Researcher: Our nanobody covers a patch of strands, loops and a short stretch of helix on a DUF4286 domain-containing protein from Planctomycetota.

Target: MAIAYTVTARFEDLDVAEEFVHWLRHGHMQDVMKGGADRAEVVRWNEPEEELHTVTVRYRFPDRSTFDEYLDAHAPILQEEGAERFPPSRGVLFSRTVGVIMLPQQD

Starting nanobody: QVQLVESGGGLVQAGGSLRLSCAASGITLGLYIMAWYRQDPGKQRALVARIFMTGRTRYDDSVKGRFTISRDNAKNTVHLQMNSLKPEDTAVYYCNAFSLPDLRHYWGQGTQVTVSS

In silico complex, binder last:
């Protein structure tokens, strides 16, 4: 069963959020795909709170073993690169969730 | 467990000053957006001042130039310096910590500020 790996980033400043989306689209998402993800998408959320900006990045891994290999071999370096560029002192914090993708039942 | 304890409230004459303090435990305060809110009887809590993780601040228009929010990360405290107090500043004041990753608010018990004319 395919795995969804979601990174949620919340920002105090719009300019930092825009820099993060640019960084994601121009190399980082492709590096995660080289590590085993077969789909990637970044979403800018419409937020009613004008002081906060939310970005989610969702990756699909084809199965659990592919995701486990990503976590073991690729994630430490890629997460370190993100943490160095976007530390909490820039007004951003991350959260990460993992789930199993459940598709509509086909008849 | 998150605990926020306010202190420094009391009775003061108009034109006077008070300094509110909020001591945090169970959290690293520098990883939260901190704020002071006020509540009048029968009303919802209203934002007074906020300090972001970057150190940037925001104030309600009615307190700009009179109140100053500050944070001491080493002591895990946040403060509200309240100058040039007016009778309309009378309210219960609450310390608030906002968790950016999960969008949760944590509240203190409140401290009464009473400004007499």
């Amino acid at each position: 069963m395919a795995i969804a790996y979601t990174v949620t980033a919340r920002f105090e400043d719009l300019d930092v959020a825009e820099e993060f989306v640019h960084w994601l689209r121009h190399g980082h998402m492709q590096d995660v795909m080289k590590g085993g993800a077969d789909r990637a998408e970044v979403v800018r959320w419409n937020e009613p709170e004008e002081e906060l900006h939310t970005v989610t990045v969702r990756y699909r891994f084809p199965d659990r073993s592919t995701f486990d290999e990503y976590l073991d071999a690729h994630a430490p370096i890629l997460q370190e690169e993100g943490a160095e560029r976007f530390p909490p002192s820039r007004g951003v914090l991350f959260s990460r969730t993992v789930g199993v993708i459940m598709l509509p039942q086909q008849d | 467990q998150v605990q926020l304890v306010e202190s420094g409230g009391g009775l003061v004459q108009a034109g006077g000053s008070l300094r509110l303090s909020c001591a945090a435990s169970g959290i690293t305060l520098g990883l939260y957006i901190m704020a002071w809110y006020r509540q009048d009887p029968g009303k919802q809590r209203a934002l007074v001042a906020r300090i972001f993780m970057t150190g940037r601040t925001r104030y309600d228009d009615s307190v700009k130039g009179r109140f100053t929010i500050s944070r001491d990360n080493a002591k895990n405290t946040v403060h509200l310096q309240m100058n040039s107090l007016k009778p309309e500043d009378t309210a219960v004041y609450y310390c608030n910590a906002f968790s950016l990753p999960d969008l949760r608010h944590y509240w203190g018990q409140g401290t009464q500020v009473t400004v007499s004319s």

What does that surface offer?

Modeller: It mixes acidic loops, at E12 and D13 and from E49 to E51, with basic R10 and hydrophobic L52, V92 and L93. Numbering runs sequentially along each chain, without an antibody scheme. Every structure and binding outcome here is a prediction from a modelled interface, not a measurement. Each mutant is compared with the baseline, the best design so far.

Researcher: What does L100S do? In the nanobody's CDR3, L100 lies against target R10 and L52.

Modeller: The mutant ranks far lower, with no reliable placement on the target. In this sequence, the leucine's bulk may be needed to seat CDR3.

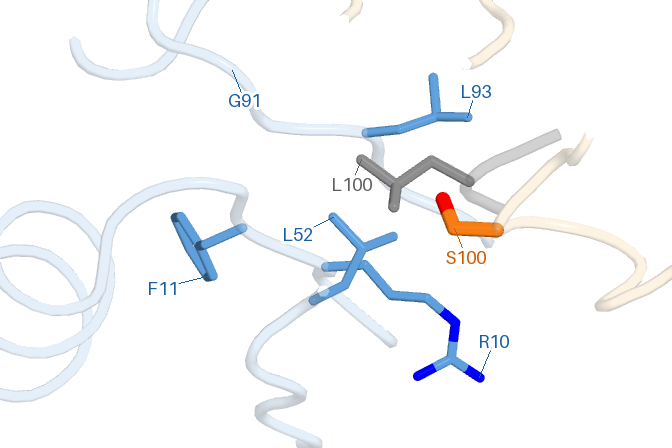
L100S near target R10, L52 and L93, with the old side chain gray, the new one orange and target residues blue. Here and below, any dashes link polar atoms that lie close in one sampled model; the description keeps to bonds found in a majority of the models.

Researcher: How about R58K with F98L? R58 in CDR2 forms a salt bridge with target E51, and F98 in CDR3 touches target L52.

Modeller: Predicted binding is stronger, so both enter the baseline. K58 keeps the bridge, while L98 meets target E50. Binder H105 gains a hydrogen bond to E50 and binder L103 reaches target E47, though binder R50 loses its bridge to E51. CDR3 may fit the acidic loop better, but neither mutation can take sole credit.

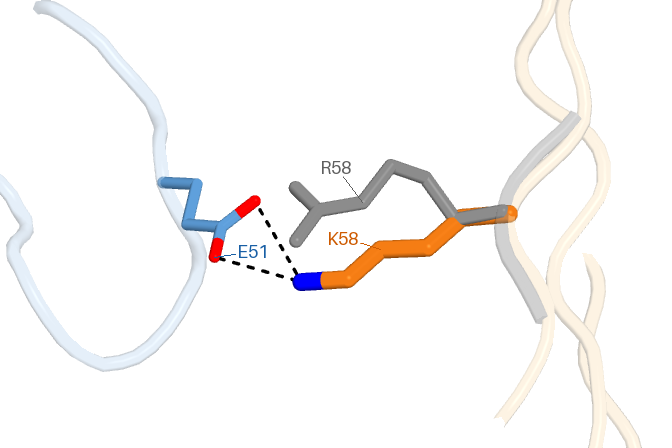
R58K beside target E51.

Researcher: And L100S on this baseline, where the leucine contacts target R10, L52 and L93?

Modeller: It ranks far higher and is carried forward. Serine only grazes those residues, but binder P101 gains target F94, and binder L103 trades target E47 for E49 and E50. Binder I33 loses target E12. A smaller side chain perhaps lets CDR3 settle differently once K58 and L98 are present. The same mutation can have opposite effects in different backgrounds.

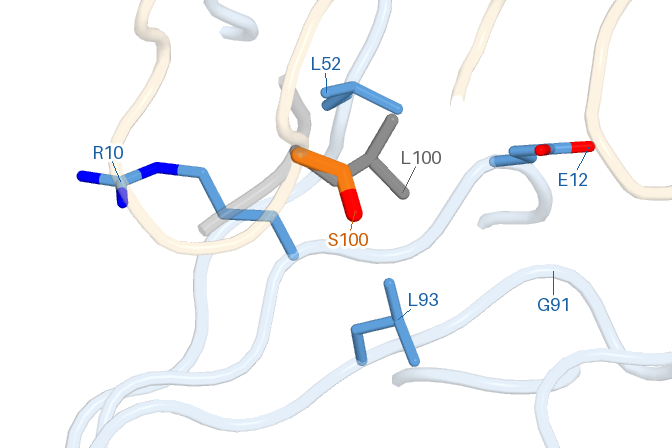
L100S with target R10, L52 and L93.

Researcher: Binder L103 now spans target R10, E49 and E50. What happens with L103T?

Modeller: Predicted binding is much weaker. Threonine retains only R10. Binder H105 gains packing against target E50, while binder L31 loses target L93. Charged side chains have nonpolar stems, and threonine is probably too short to cover them as leucine does.

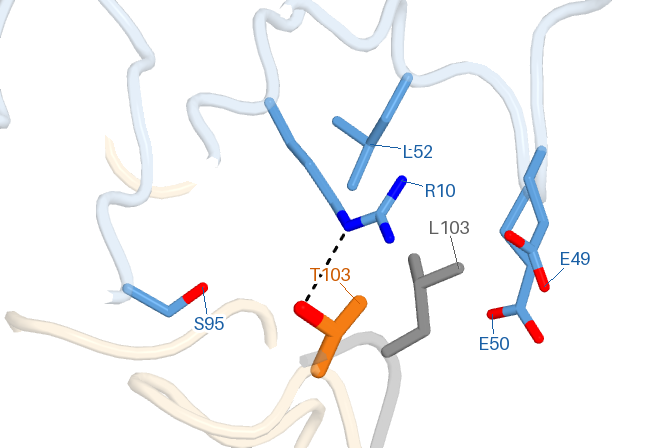
L103T among target R10, E49 and E50.

Researcher: Take R56E with L98P. Binder R56 only brushes target E12, and L98 rests against target E50.

Modeller: That pair ranks far lower and yields no dependable pose. Glutamate may be repelled by target E12 and D13, and proline could distort the base of CDR3. Either might be enough.

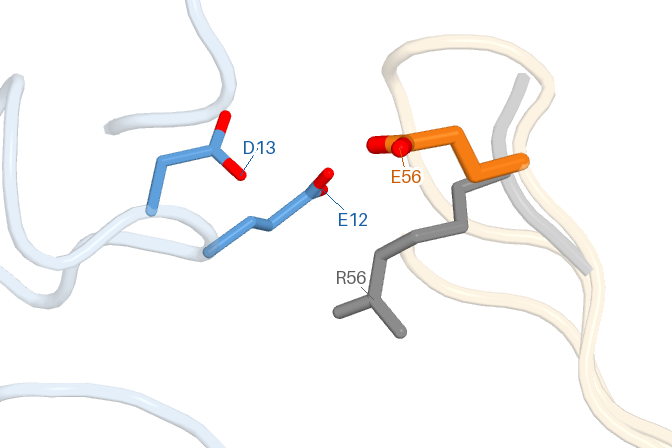
R56E near target E12 and D13, with the mutant laid onto the earlier design's pose.

Researcher: What about F52L alone? That CDR2 ring sits against target E12 and E51.

Modeller: Much weaker predicted binding follows, and the complex becomes uncertain. Leucine is hydrophobic too, so the ring's broad, flat shape probably matters here.

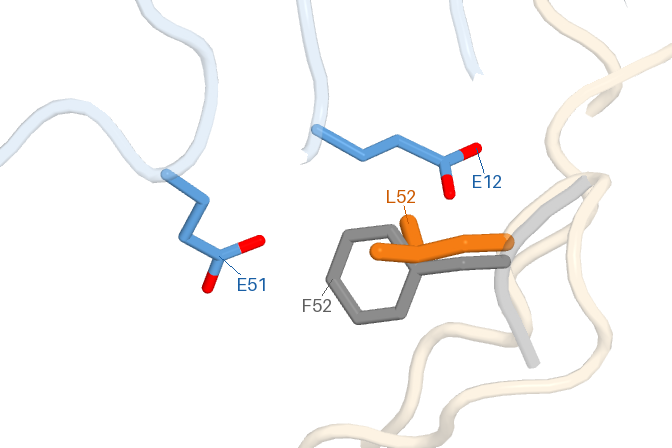
F52L beside target E12 and E51.

Researcher: Next is M53L with L103G. M53 in CDR2 makes a backbone hydrogen bond to target E12 and nestles against E12, G91, V92 and L93. Binder L103 covers target R10, E49 and E50.

Modeller: The mutant falls far below the baseline, without a trustworthy pose. Glycine removes the side chain that threonine merely shortened, making it a suspect, though this pair cannot separate the effects.

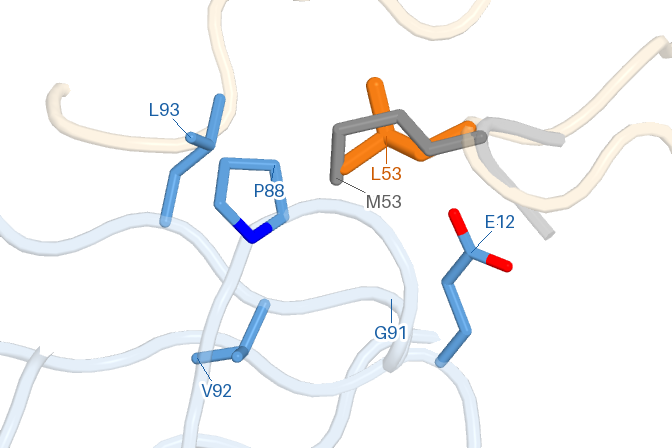
M53L with target E12, G91, V92 and L93.

Researcher: Suppose M53L, at that same patch, comes with R56K, replacing the arginine that skims target E12?

Modeller: The ranking is essentially unchanged, and the baseline stays. L53 preserves methionine's contacts, and K56 forms a salt bridge with target D13. Leucine seems an adequate substitute, which points toward L103G in the previous mutant. An added salt bridge evidently doesn't guarantee a gain.

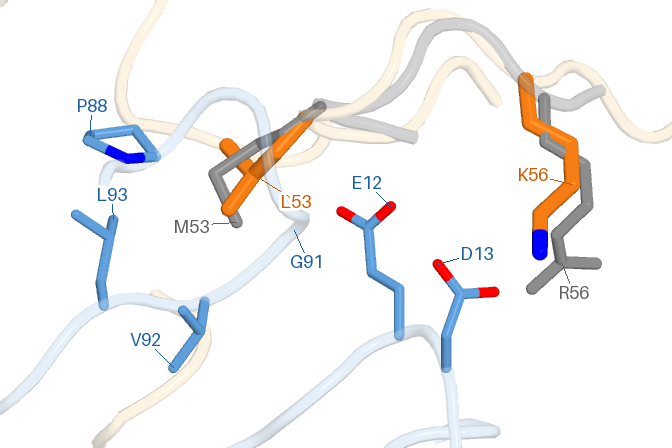
M53L and R56K near target E12, D13, V92 and L93.

Researcher: Then R56K with L103G, changing the light contact with target E12 and the leucine across R10, E49 and E50?

Modeller: Predicted binding is far weaker. K56 hydrogen-bonds to the backbone of E12, while G103 has just a faint contact with R10. Since R56K was tolerated alongside M53L, the missing leucine is the likelier cause.

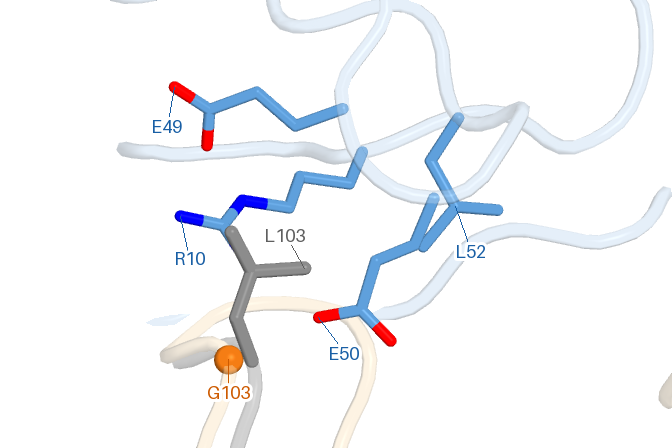
L103G near target R10, E49 and E50.

Researcher: How does I33W with M53Y fare? I33 in CDR1 touches target L52, and M53 lies along target E12, G91, V92 and L93.

Modeller: It ranks much lower, and its position on the target is unresolved. Both mutations put large rings where slimmer side chains fit, so crowding at either site is plausible.

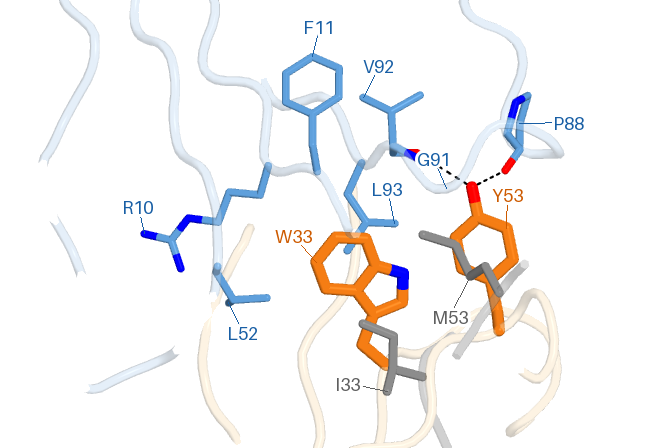
I33W and M53Y with target L52, G91, V92 and L93.

Researcher: Consider R56K with P101L. R56 is still at the fringe of target E12. P101 in CDR3 has a backbone hydrogen bond to target R10 and lies over L93, F94 and S95.

Modeller: This one ranks higher and becomes the baseline. K56 bridges to target D13, L101 keeps proline's contacts, and binder S100 gains a backbone hydrogen bond to R10. Releasing proline's backbone constraint may help CDR3 align with the target's strand. R56K brought no net gain with M53L, which suggests a role for L101, but P101L never appears alone.

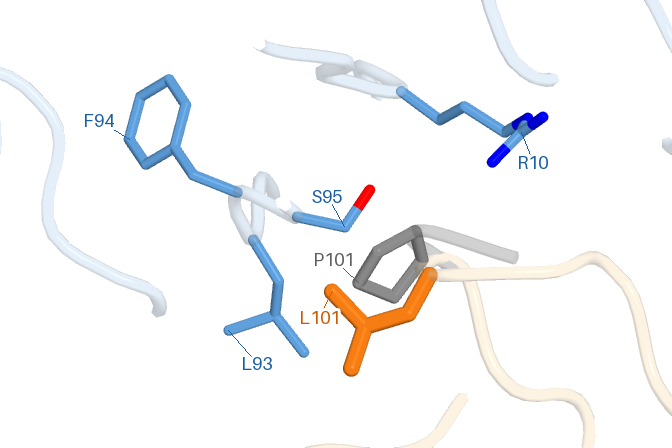
P101L beside target R10, L93, F94 and S95.

Researcher: What of F52Y with L101R? Binder F52 now contacts target E12, while L101 bonds to R10 through its backbone and covers L93, F94 and S95.

Modeller: Predicted binding is considerably weaker, with no convincing arrangement of the chains. Arginine brings positive charge near target R10 and onto a partly hydrophobic strand, while tyrosine's hydroxyl may lack room. Their shares are unknown.

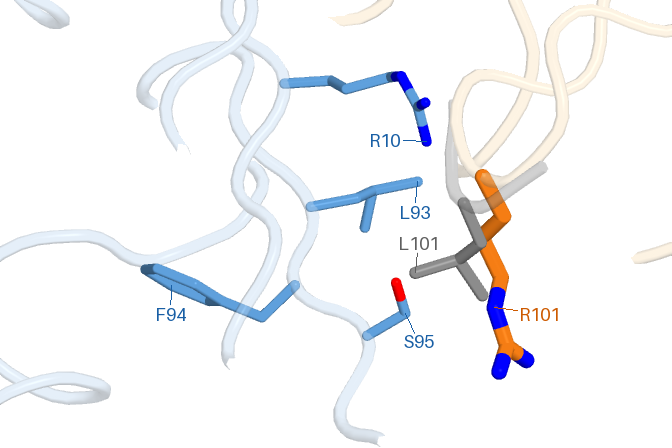
L101R near target R10, L93, F94 and S95.

Researcher: And L98I with D102E? In CDR3, L98 leans on target E50 and D102 hardly reaches target R10.

Modeller: They rank far lower. I98 nearly loses E50, and E102 still makes little contact with R10. Isoleucine's branching next to the backbone may alter the fit, but these contacts don't fully explain so large a drop.

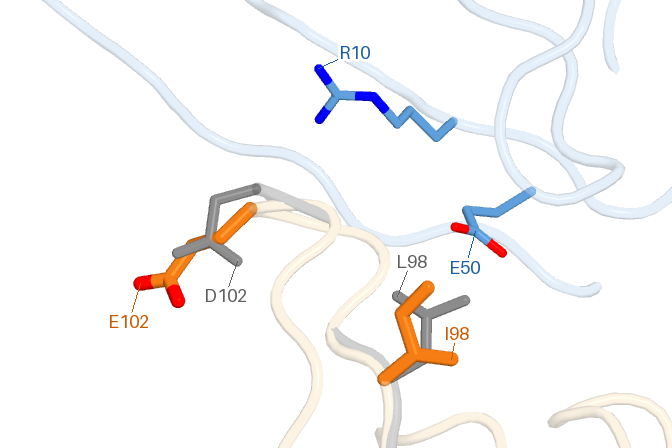
L98I and D102E with target R10 and E50.

Researcher: Now M53Y with T54M. Both binder residues make backbone hydrogen bonds to target E12. M53 also lines G91, V92 and L93, while T54 adds a side-chain hydrogen bond to E12 and touches target R90.

Modeller: The result is far weaker predicted binding and no reliable pose. Methionine cannot replace threonine's hydroxyl, and tyrosine may crowd the patch. Both mutants containing M53Y rank poorly, but each carries another mutation.

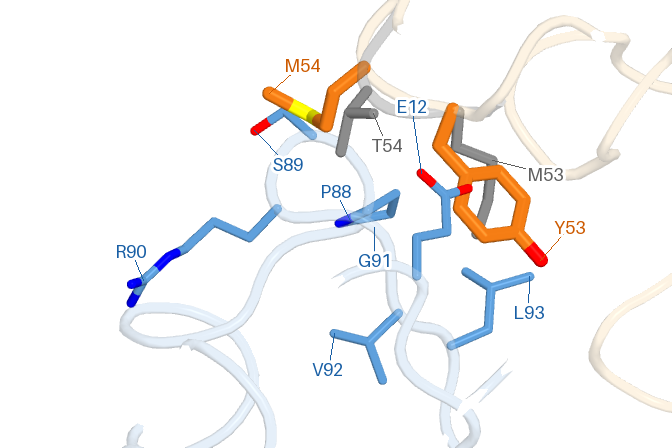
M53Y and T54M near target E12, R90 and V92, with the mutant laid onto the earlier design's pose.

Researcher: What comes of R50H with L103D? Binder R50, in CDR2, has a salt bridge to target E50, and L103 lies across target R10, E49 and E50.

Modeller: The mutant ranks far lower and cannot be placed with confidence. Histidine is shorter and mostly uncharged, so it probably loses the bridge, while aspartate puts negative charge beside the glutamates.

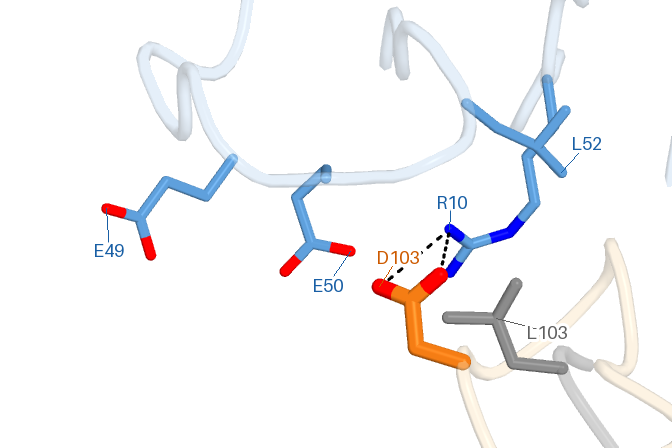
L103D among target R10, E49 and E50.

Researcher: And R50I with L103I, replacing the same bridge to target E50 and the same contacts with R10, E49 and E50?

Modeller: Here predicted binding is far weaker, and the binding mode is uncertain. I50 cannot form a salt bridge, and I103 keeps leucine's hydrophobicity but changes its shape. Either could be responsible.

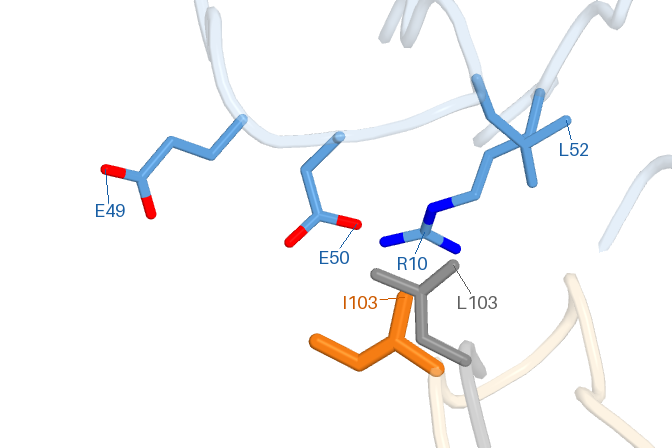
L103I near target R10, E49 and E50.

Researcher: Which design is best overall?

Modeller: The one carrying R56K, R58K, F98L, L100S and P101L. It ranks far higher than the start, and its predicted interface is confident.

Its sequence: QVQLVESGGGLVQAGGSLRLSCAASGITLGLYIMAWYRQDPGKQRALVARIFMTGKTKYDDSVKGRFTISRDNAKNTVHLQMNSLKPEDTAVYYCNALSSLDLRHYWGQGTQVTVSS

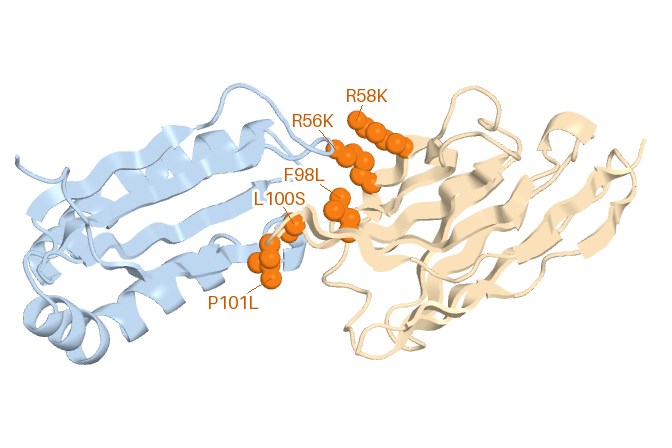
The whole final complex, with the target pale blue, the binder pale orange and side chains that differ from the start as orange spheres.

Researcher: So what does this target want from a binder?

Modeller: The predictions favor positive CDR2 side chains facing the acidic loops: binder R50, K56 and K58 pair with target E50, D13 and E51. Around target E12, they favor phenylalanine at binder position 52, methionine or leucine at 53, and the hydrogen-bonding threonine at 54. In CDR1, L31 and I33 supply hydrophobic contacts with target P88, L93 and L52.

In CDR3, they favor leucine at 98 against target E50, which binder H105 also hydrogen-bonds, at 101 along target L93 to S95, and at 103 across target R10, E49 and E50. Binder S100 and L101 hold R10 through backbone hydrogen bonds, though the small serine is favored only with K58 and L98 in place.

The clearest things to avoid are shortening binder L103 and replacing the ring of F52 with leucine. Paired mutations also argue, less directly, against large rings at binder positions 33 and 53, acids facing the acidic loops, arginine at 101, proline or isoleucine at 98, and giving up R50.